# Design review of an antibody Fv against RNA-binding protein S4

The target is bacterial RNA-binding protein S4: MEIIEFELKDEYIELNKLLKFTGVCDTGGDAKMSIDQGLVKYNNQVETQRRKKVRKGDTIQFQQYQIEIR

The starting Fv, numbered sequentially along each chain: VH: QVQLQQSGPRLVRPSQTLSLTCAISGDSVSNSYVEWSWIRQSPSRGLEWLGRTNFNYRPGNDYAVSVKSRITVNPDTSRNQFTLQLNSVTPEDTALYYCARLYEVSEPGSGAFDYWGQGTLVTVSS VL: QSALTQPASVSGSPGQSITISCTGTSSDGVDYDDISWYQQHPDKAPKVLLYEVSKRPSGVSSRFSGSKSGNTASLTISGLQAEDQADYHCSSEGSSRTEVFGGGTKLTVL

This is the structural model for those sequences.
């Protein structure tokens, strides 16, 4: 499991944008498709909302990556 | 409030390098929530995105396929600006060149060019 | 040779509604959830009207609205006014982290 520490500057970031910005997905389209297909976990549960608001303390899992929001 | 001020020559000879500068006020070129682009416009091609530079989690540059062998976009954090270099120009590179910022400050990844420079008409001619 | 096709021109009378389309193909790599629209008056830089298909920045009239279906995005201008006469451009993320613009549409208000 590869850990990515994401520093959140705002109140939240949308899940699809987080996957693109961290580089775990190459494009916004790839991020959206991965979420739609149930391949992304938000706080250990499958998340299918593309625009899920992600906040400090949340954890995202996708493929070999775990993104920790601080 | 963000403002983009362009400078650079208006006439460039074929085979030379076109160089333009975009000075930024009200924001930082190193802002990790935005990207800085060059876009050009001509009657025959309309608006054409050329390339970007950014300081987000995957820092670096992306370029349009049509120009990627000839283009460089360079940030300058000390002067808070970014530049366009387009090598080996031809008359087909004659266009109105804009610099622009992508993304809203408060919402990363929004996908809109919200601030534009004033435009620089560059003519490539002998 | 834009990946996004817009009609070259549209026209309407004051008070009417008009729609400008922005159409790609299923294989173009364009992100149709992130379509933006720009208004450009003569000799001026483009100004964003809509982003993320239908969101309006502060200061943009509610007469401008957006939608999408499949690989077509649409800008609708209701209550057409003389000052709406301008060029309109769509854009989005393309493949390989590129940006693409439509060919542009000239709106004439008669």
């Amino acid at each position: 499991m590869e850990i990515i520490e994401f520093e959140l500057k705002d109140e939240y970031i949308e899940l699809n944008k987080l996957l693109k910005f961290t580089g775990v997905c190459d494009t916004g389209g790839d991020a959206k498709m991965s979420i739609d297909q149930g391949l992304v976990k938000y706080n250990n549960q499958v998340e299918t909302q593309r625009r899920k608001k992600v906040r400090k303390g949340d954890t995202i899992q996708f493929q070999q990556y775990q993104i920790e929001i601080r | 409030q963000v403002q983009l001020q362009q400078s650079g020559p208006r006439l460039v000879r074929p085979s030379q390098t076109l160089s333009l500068t975009c000075a930024i006020s009200g924001d930082s070129v190193s802002n990790s929530y935005v990207e800085w682009s060059w876009i050009r416009q001509s009657p025959s091609r309309g608006l054409e995105w050329l390339g970007r530079t950014n300081f987000n989690y995957r820092p670096g540059n992306d370029y349009a396929v049509s120009v990627k062998s000839r283009i460089t976009v360079n940030p300058d954090t000390s002067r808070n600006q970014f530049t366009l270099q387009l090598n080996s120009v031809t008359p087909e590179d004659t266009a109105l060149y804009y610099c622009a910022r992508l993304y809203e400050v408060s919402e990363p990844g929004s996908g809109a060019f919200d601030y534009w420079g004033q435009g620089t008409l560059v003519t490539v001619s002998s | 040779q834009s990946a996004l096709t817009q009609p070259a021109s549209v026209s309407g009378s004051p008070g009417q509604s008009i729609t400008i389309s922005c159409t790609g193909t299923s294989s173009d790599g364009v992100d149709y959830d992130d379509i933006s629209w720009y208004q450009q008056h003569p000799d001026k830089a483009p100004k964003v009207l809509l982003y993320e298909v239908s969101k309006r920045p502060s200061g943009v009239s509610s007469r401008f609205s957006g939608s999408k279906s499949g690989n077509t995005a649409s800008l609708t201008i209701s209550g057409l006014q003389a000052e709406d006469q301008a060029d309109y451009h769509c854009s989005s993320e393309g493949s390989s982290r590129t940006e693409v613009f439509g060919g542009g549409t000239k709106l004439t208000v008669l």

All structures and binding outcomes here are computed, and none is measured.

## The heavy-chain loops and their light-chain neighbours

Round 1 makes the swaps VH Y33→E/VH Y103→V/VH P108→W/VL D34→Y. With these included, the binder is predicted to fall far short of the starting design, which remains the template, the best design so far. In the template, VH Y33 lies against target K9 and hydrogen-bonds to its backbone, and VL D34 forms a salt bridge with target K32. VH Y103 and P108 have no stable partner. The variant cannot be placed reliably on the target, so the loss cannot be traced to one swap.

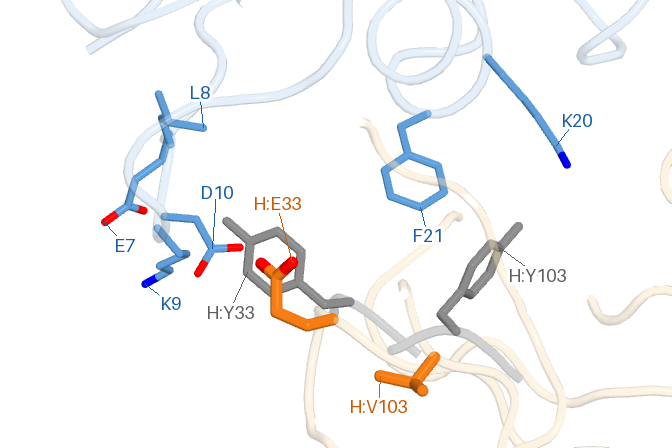
VH Y33→E/VH Y103→V overlaid near target E7 to D10, K20 and F21, with old side chains gray, new ones orange and target residues blue. Throughout, dashed lines are the polar contacts of just the one model drawn; a bond that most other predictions lack is treated as absent in the text.

Round 2 tries VH N56→Q/VL E93→N, and prediction places the pair below the template. VH N56 only grazes target F21. VL E93 does more, forming a salt bridge with target K20, resting against K20 and T27, and hydrogen-bonding to the G28 backbone. Asparagine is shorter and uncharged, which could explain the drop, although the variant's binding geometry is uncertain.

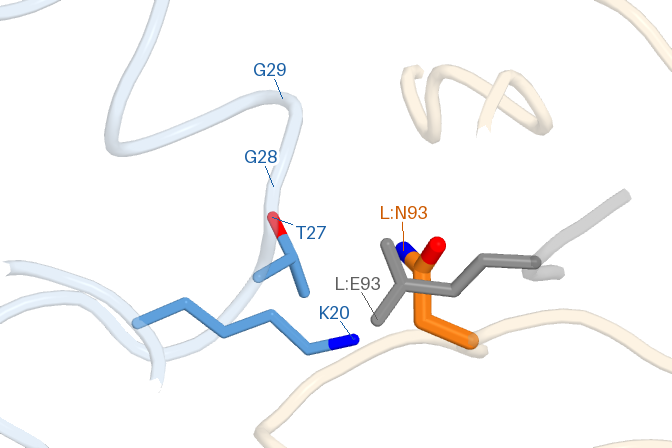
VL E93→N beside target K20, T27, G28 and G29.

In round 3, it seems that VH R58→Y/VH V105→W/VH P108→M/VL E93→Q is strongly unfavorable to predicted binding. VH R58 normally sits against target G23, VH V105 brushes target D10, and VH P108 makes no lasting contact. Glutamine keeps the length of VL E93 but lacks the charge that pairs with target K20. With no dependable model of the complex, that loss cannot be separated from the effects of the VH swaps.

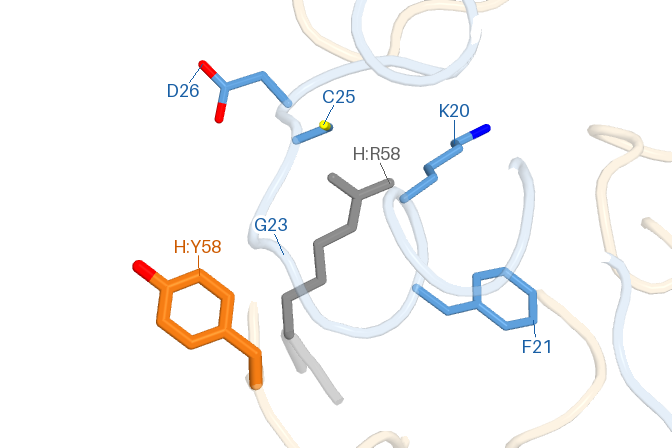
VH R58→Y overlaid near target K20, F21, G23, C25 and D26.

With the round 4 swap VH E107→Y included, the binder is expected to underperform the template. VH E107, in CDR-H3, sits close to the like-charged target E14, so removing its charge might look helpful. The tyrosine variant has no well-defined placement, however, and the contacts do not explain the result.

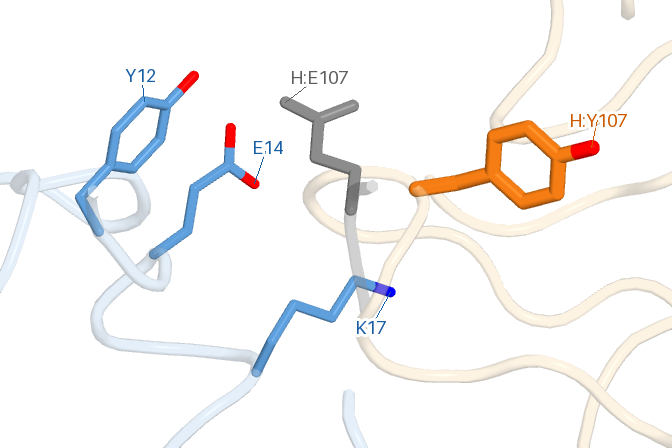
VH E107→Y beside target Y12, E14 and K17.

Round 5 tests VH Y33→P, which is computed to lie far below the template. Proline offers neither the ring that covers target K9 nor a hydroxyl to bond with the target backbone, and it may also distort CDR-H1. Both explanations are inferences, since the variant's position on the target is unresolved.

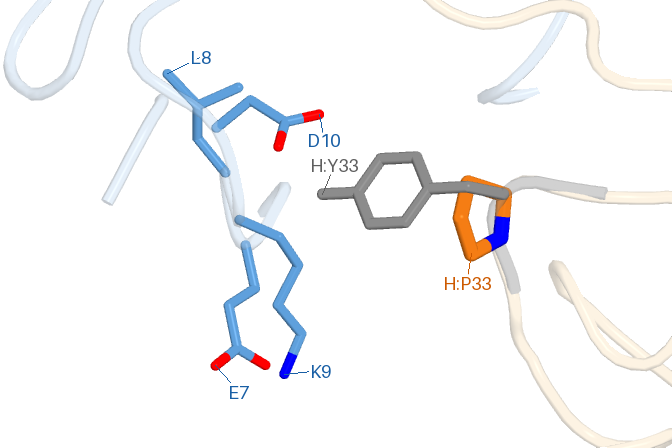
VH Y33→P overlaid near target E7, L8, K9 and D10.

In round 6, VH S32→K appears favorable to predicted binding, and it enters the template. The serine has no steady partner, whereas the longer, positive lysine reaches target E7, lies along it and forms a salt bridge. Across the interface, VL R97 also gains a salt bridge with target D26. The improvement plausibly comes from pairing these two target acids with opposite charges.

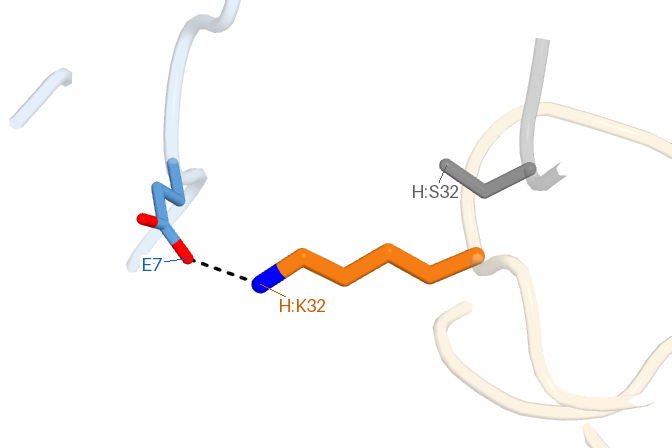
VH S32→K beside target E7.

Round 7 brings VH Y33→R/VH Y57→I, and with both present the binder is predicted to trail the template badly. In this template both tyrosines hydrogen-bond to the backbone of target E7. VH Y33 also leans on target K9, while VH Y57, in CDR-H2, covers target F6, F21 and T22. No reliable complex emerges, but isoleucine cannot supply a side-chain hydrogen bond, and arginine would bring positive charge near target K9.

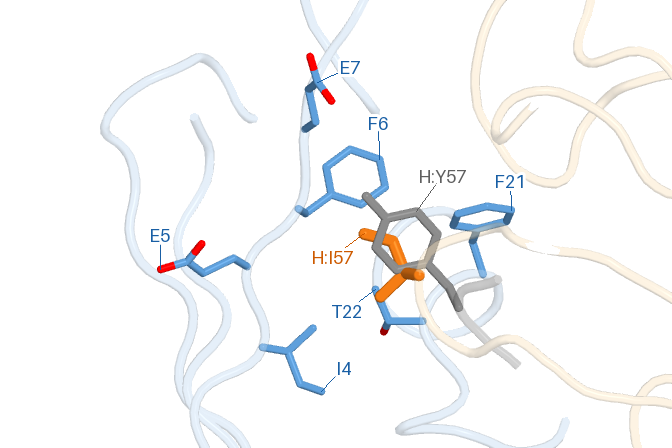
VH Y57→I beside target I4 to E7, F21 and T22.

For round 8, modelling of VH K32→P/VL E93→N places it far below the template. The swaps remove the charges that pair with target E7 and K20, respectively, and proline restricts the CDR-H1 backbone. Either swap could be costly, and the variant's placement is too uncertain to say which matters more.

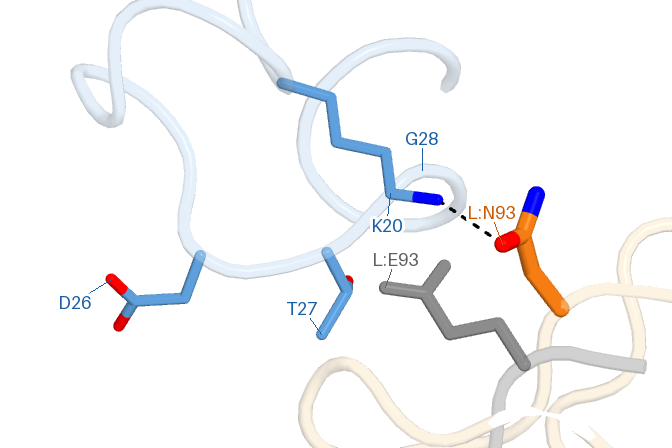
VL E93→N beside target K20, D26, T27 and G28.

In round 9, VH Y33→R/VH S106→Q/VL E52→Q/VL R97→D seems highly unfavorable to computed binding. VH Y33 again loses its ring, while VH S106 has only glancing contact with target D10 and Y12 to give up. Neutralizing VL E52 would ease repulsion from target E14 but sacrifice salt bridges with target K17 and R51. VL R97→D puts an acid where arginine pairs with target D26. These liabilities are inferred from the template, as the variant has no trustworthy pose.

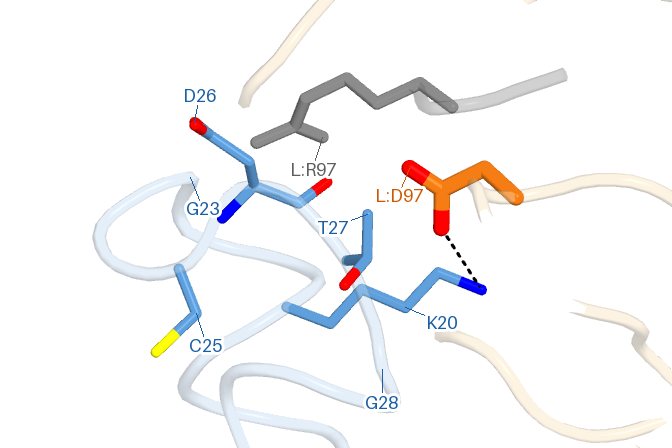
VL R97→D beside target K20, G23 and C25 to G28.

## CDR-L1, CDR-H3 and the target's helical face

With VL D34→E included in round 10, the binder is predicted to outbind the template, and the swap is kept. By this stage the aspartate only skims target K17 and K32. Glutamate carries the same charge one methylene farther out and forms a salt bridge with target K17, which suggests that reach matters on this lysine-rich face.

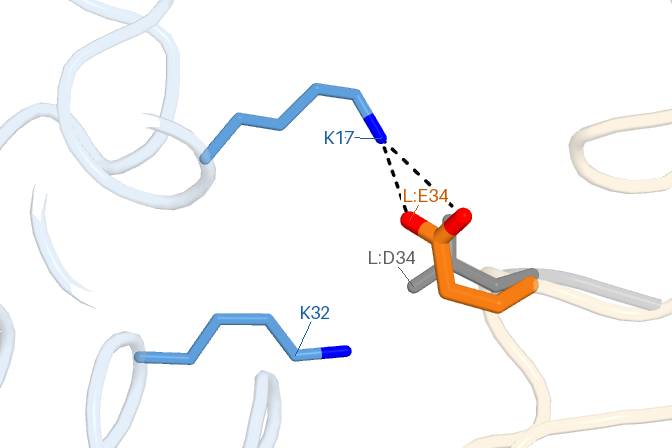
VL D34→E beside target K17 and K32.

Round 11 combines VH Y103→W/VH G109→Y/VH G111→D/VL V53→A. Prediction places the set above the template, and all four carry forward. VH position 103 trades a hydrogen bond with target K9 for tryptophan packing against target K20 and F21. Neither glycine has a stable contact, but VH Y109 nestles among target F6, L8, I13 and F21, hydrogen-bonds to the K9 backbone, and uses its own backbone to bond with K17. VH D111 adds a salt bridge with target K20, and VH P108 now rests on target K9.

VL position 53 makes no steady contact before or after. Covering the hydrophobic patch and pairing the nearby lysine probably account for the gain, though no single swap can be credited.

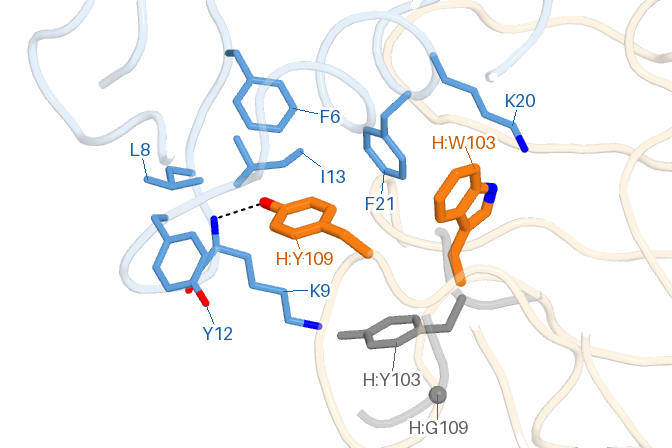
VH G109→Y/VH Y103→W overlaid near target F6, L8, K9, Y12, I13, K20 and F21.

## CDR-H2 and the target's strand

In round 12, it seems that VH Y57→F is severely unfavorable to predicted binding. Phenylalanine retains the packing against target F6, F21 and T22 but loses the hydrogen bond to the E7 backbone. Because only the hydroxyl is removed, this is good evidence that the position needs that polar link and that ring packing alone is insufficient.

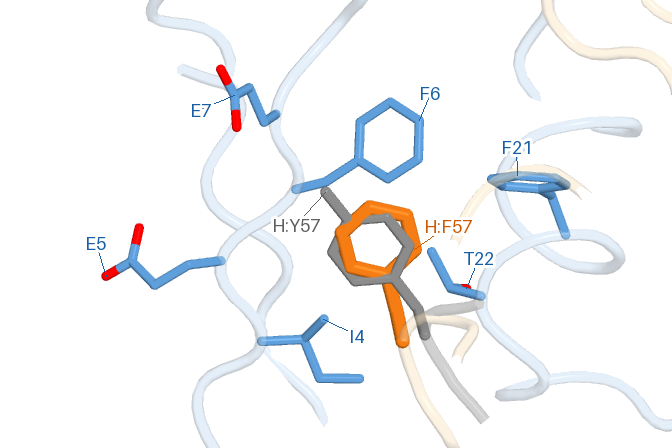
VH Y57→F beside target I4 to E7, F21 and T22.

## Charged positions on the light chain

Round 13 introduces VL D31→G/VL K55→S, and with both in place the binder is expected to outbind the template. The pair is retained. VL D31 gives up a salt bridge with target K32, and VL K55 no longer holds a positive charge near target R51. Neither replacement makes steady contact. Relief of repulsion may outweigh the lost bridge, or glycine may help CDR-L1 settle, but the swaps are not tested separately.

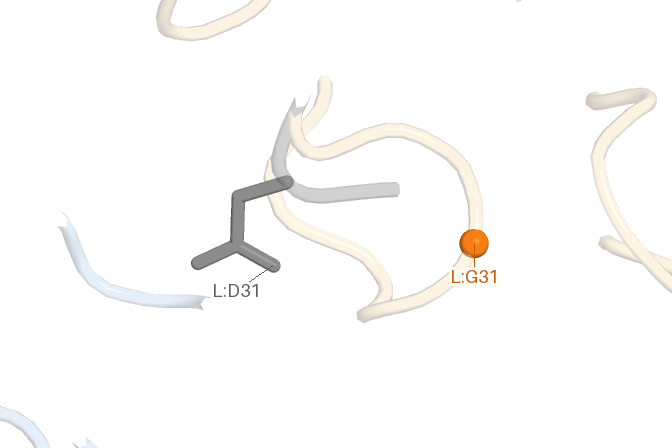
VL D31→G in overlay, with no target residue near enough to draw.

In round 14, modelling of VL R97→N puts it far below the template. This CDR-L3 arginine lies against target D26, forms a salt bridge with it and hydrogen-bonds to the backbone of target G23. Asparagine lacks the charge and probably the reach for that arrangement, and the variant finds no convincing position on the target.

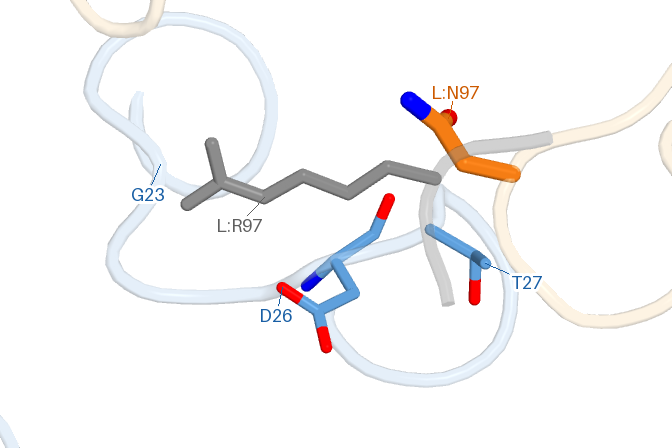
VL R97→N beside target G23, D26 and T27.

Round 15 tries VL R97→A, which appears strongly unfavorable to modelled binding. Alanine can form neither the bridge to target D26 nor a side-chain bond to G23, and the complex is again poorly defined. With both a polar and a small nonpolar replacement faring badly, the likely requirement is arginine's length and positive charge.

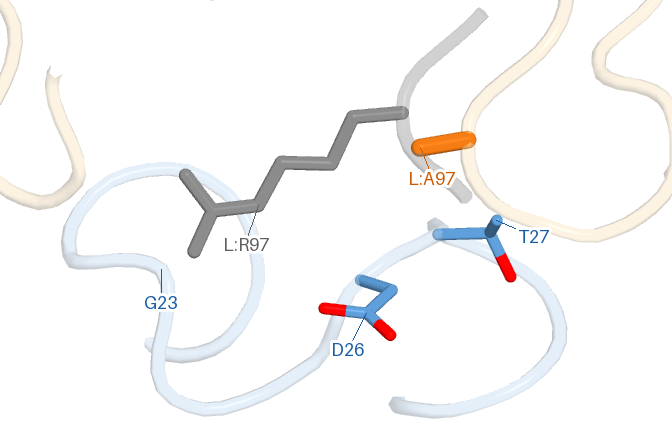
VL R97→A beside target G23, D26 and T27.

## The surface around target K20 and F21

With the round 16 swaps VH Y109→I/VL E34→Y included, the binder is predicted to underperform the template by a wide margin. Isoleucine, though hydrophobic, holds none of the contacts of VH Y109. VL E34 by now bridges target K20 and K32 and touches G28, whereas tyrosine there lies against G28 and K32 without either bridge.

CDR-H3 also seems to rearrange. VH W103 leaves target K20 and F21, and VH E104 loses a salt bridge with target K9. New contacts from VH E104 and V105 to target F21, and from VH S110 to target K17, apparently do not compensate.

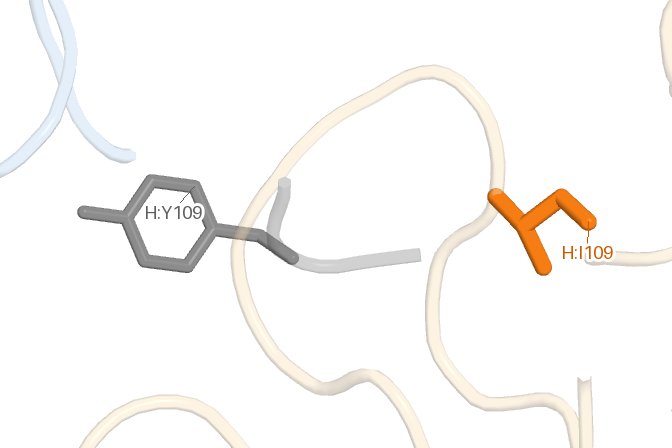
VH Y109→I in overlay, with no target residue near enough to draw.

Round 17 tests VL E93→R, and prediction ranks it far below the template. The glutamate pairs with target K20, rests on T27 and G28, and accepts hydrogen bonds from the G28 and G29 backbone. Arginine keeps the T27 contact but loses those bonds and sets a positive charge beside K20. The result suggests a need for an acid here, consistent with the losing combinations that contain asparagine or glutamine.

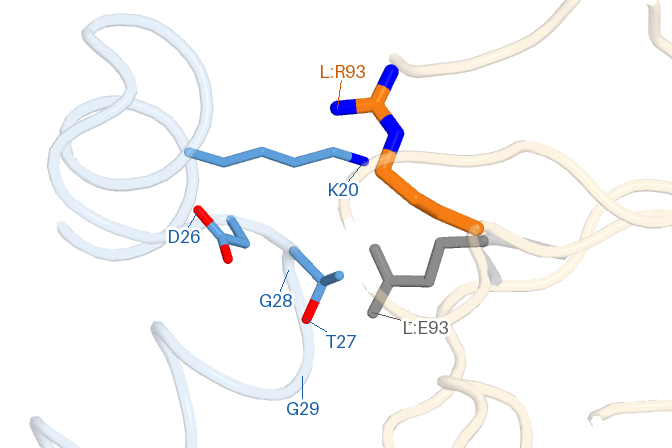
VL E93→R beside target K20 and D26 to G29.

In round 18, it seems that VH Y33→S/VH Y57→R is very unfavorable to predicted binding. Both hydrogen bonds to the target E7 backbone disappear. Serine only grazes target K9 and F21, which VH Y33 covers, and arginine leaves target F6, F21 and T22 for G23. VH R58 loses its own contact with target G23, and VH K32 loses its bridge to target E7. A new bond from VH N56 to the target F21 backbone appears to be little recompense.

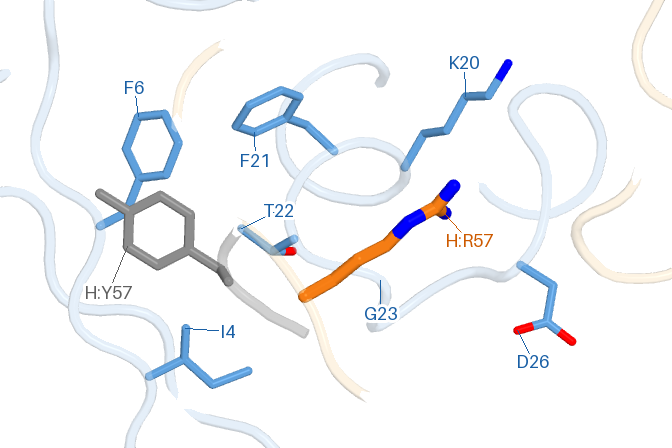
VH Y57→R beside target I4, F6, K20 to G23 and D26.

## The whole interface

The best design is the template from round 13, which is predicted to bind far better than the start. It carries VH S32→K/VH Y103→W/VH G109→Y/VH G111→D and VL D31→G/VL D34→E/VL V53→A/VL K55→S.

Its sequence: VH: QVQLQQSGPRLVRPSQTLSLTCAISGDSVSNKYVEWSWIRQSPSRGLEWLGRTNFNYRPGNDYAVSVKSRITVNPDTSRNQFTLQLNSVTPEDTALYYCARLWEVSEPYSDAFDYWGQGTLVTVSS VL: QSALTQPASVSGSPGQSITISCTGTSSDGVGYDEISWYQQHPDKAPKVLLYEASSRPSGVSSRFSGSKSGNTASLTISGLQAEDQADYHCSSEGSSRTEVFGGGTKLTVL

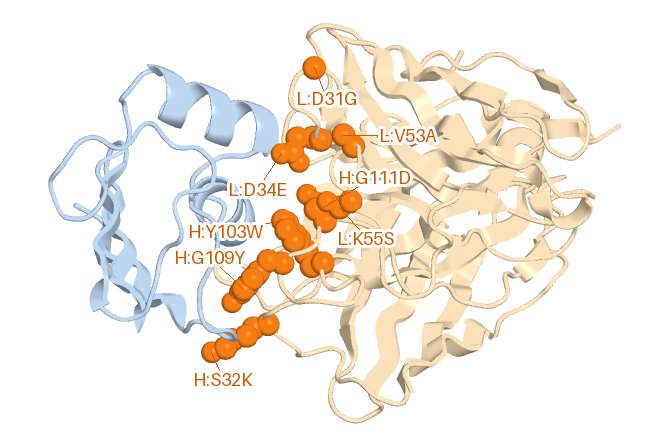
The final complex, with the target pale blue, the binder pale orange and side chains that differ from the start shown as orange spheres.

The predictions favor aromatic side chains over the hydrophobic patch of target F6, L8, I13 and F21, especially rings that also hydrogen-bond to the adjoining backbone. The case is clearest for tyrosine at VH 57, where even phenylalanine falls far short. Every variant that replaces VH Y33 also loses heavily. VH W103 and Y109 extend the aromatic cover, although their support comes from combined swaps.

Around that patch, the predictions favor complementary charges with enough reach. Lysine at VH 32 meets target E7, and arginine at VL 97 meets target D26. Acids suit the target's helical lysines, with VL E93 and VH D111 at K20, VL E34 at K20 and K32, and VL E52 at K17. Small neutral residues are favored at VL 31 and 55 when introduced together.

The changes to avoid, by prediction, are removing the VH Y57 hydroxyl, putting proline at VH 33, replacing VL R97 with a short neutral residue, and reversing or probably neutralizing the charge of VL E93. Charge pairing alone is an incomplete guide: tyrosine at VH 107 does worse despite removing an apparent repulsion, while an improved design gives up the salt bridge at VL 31.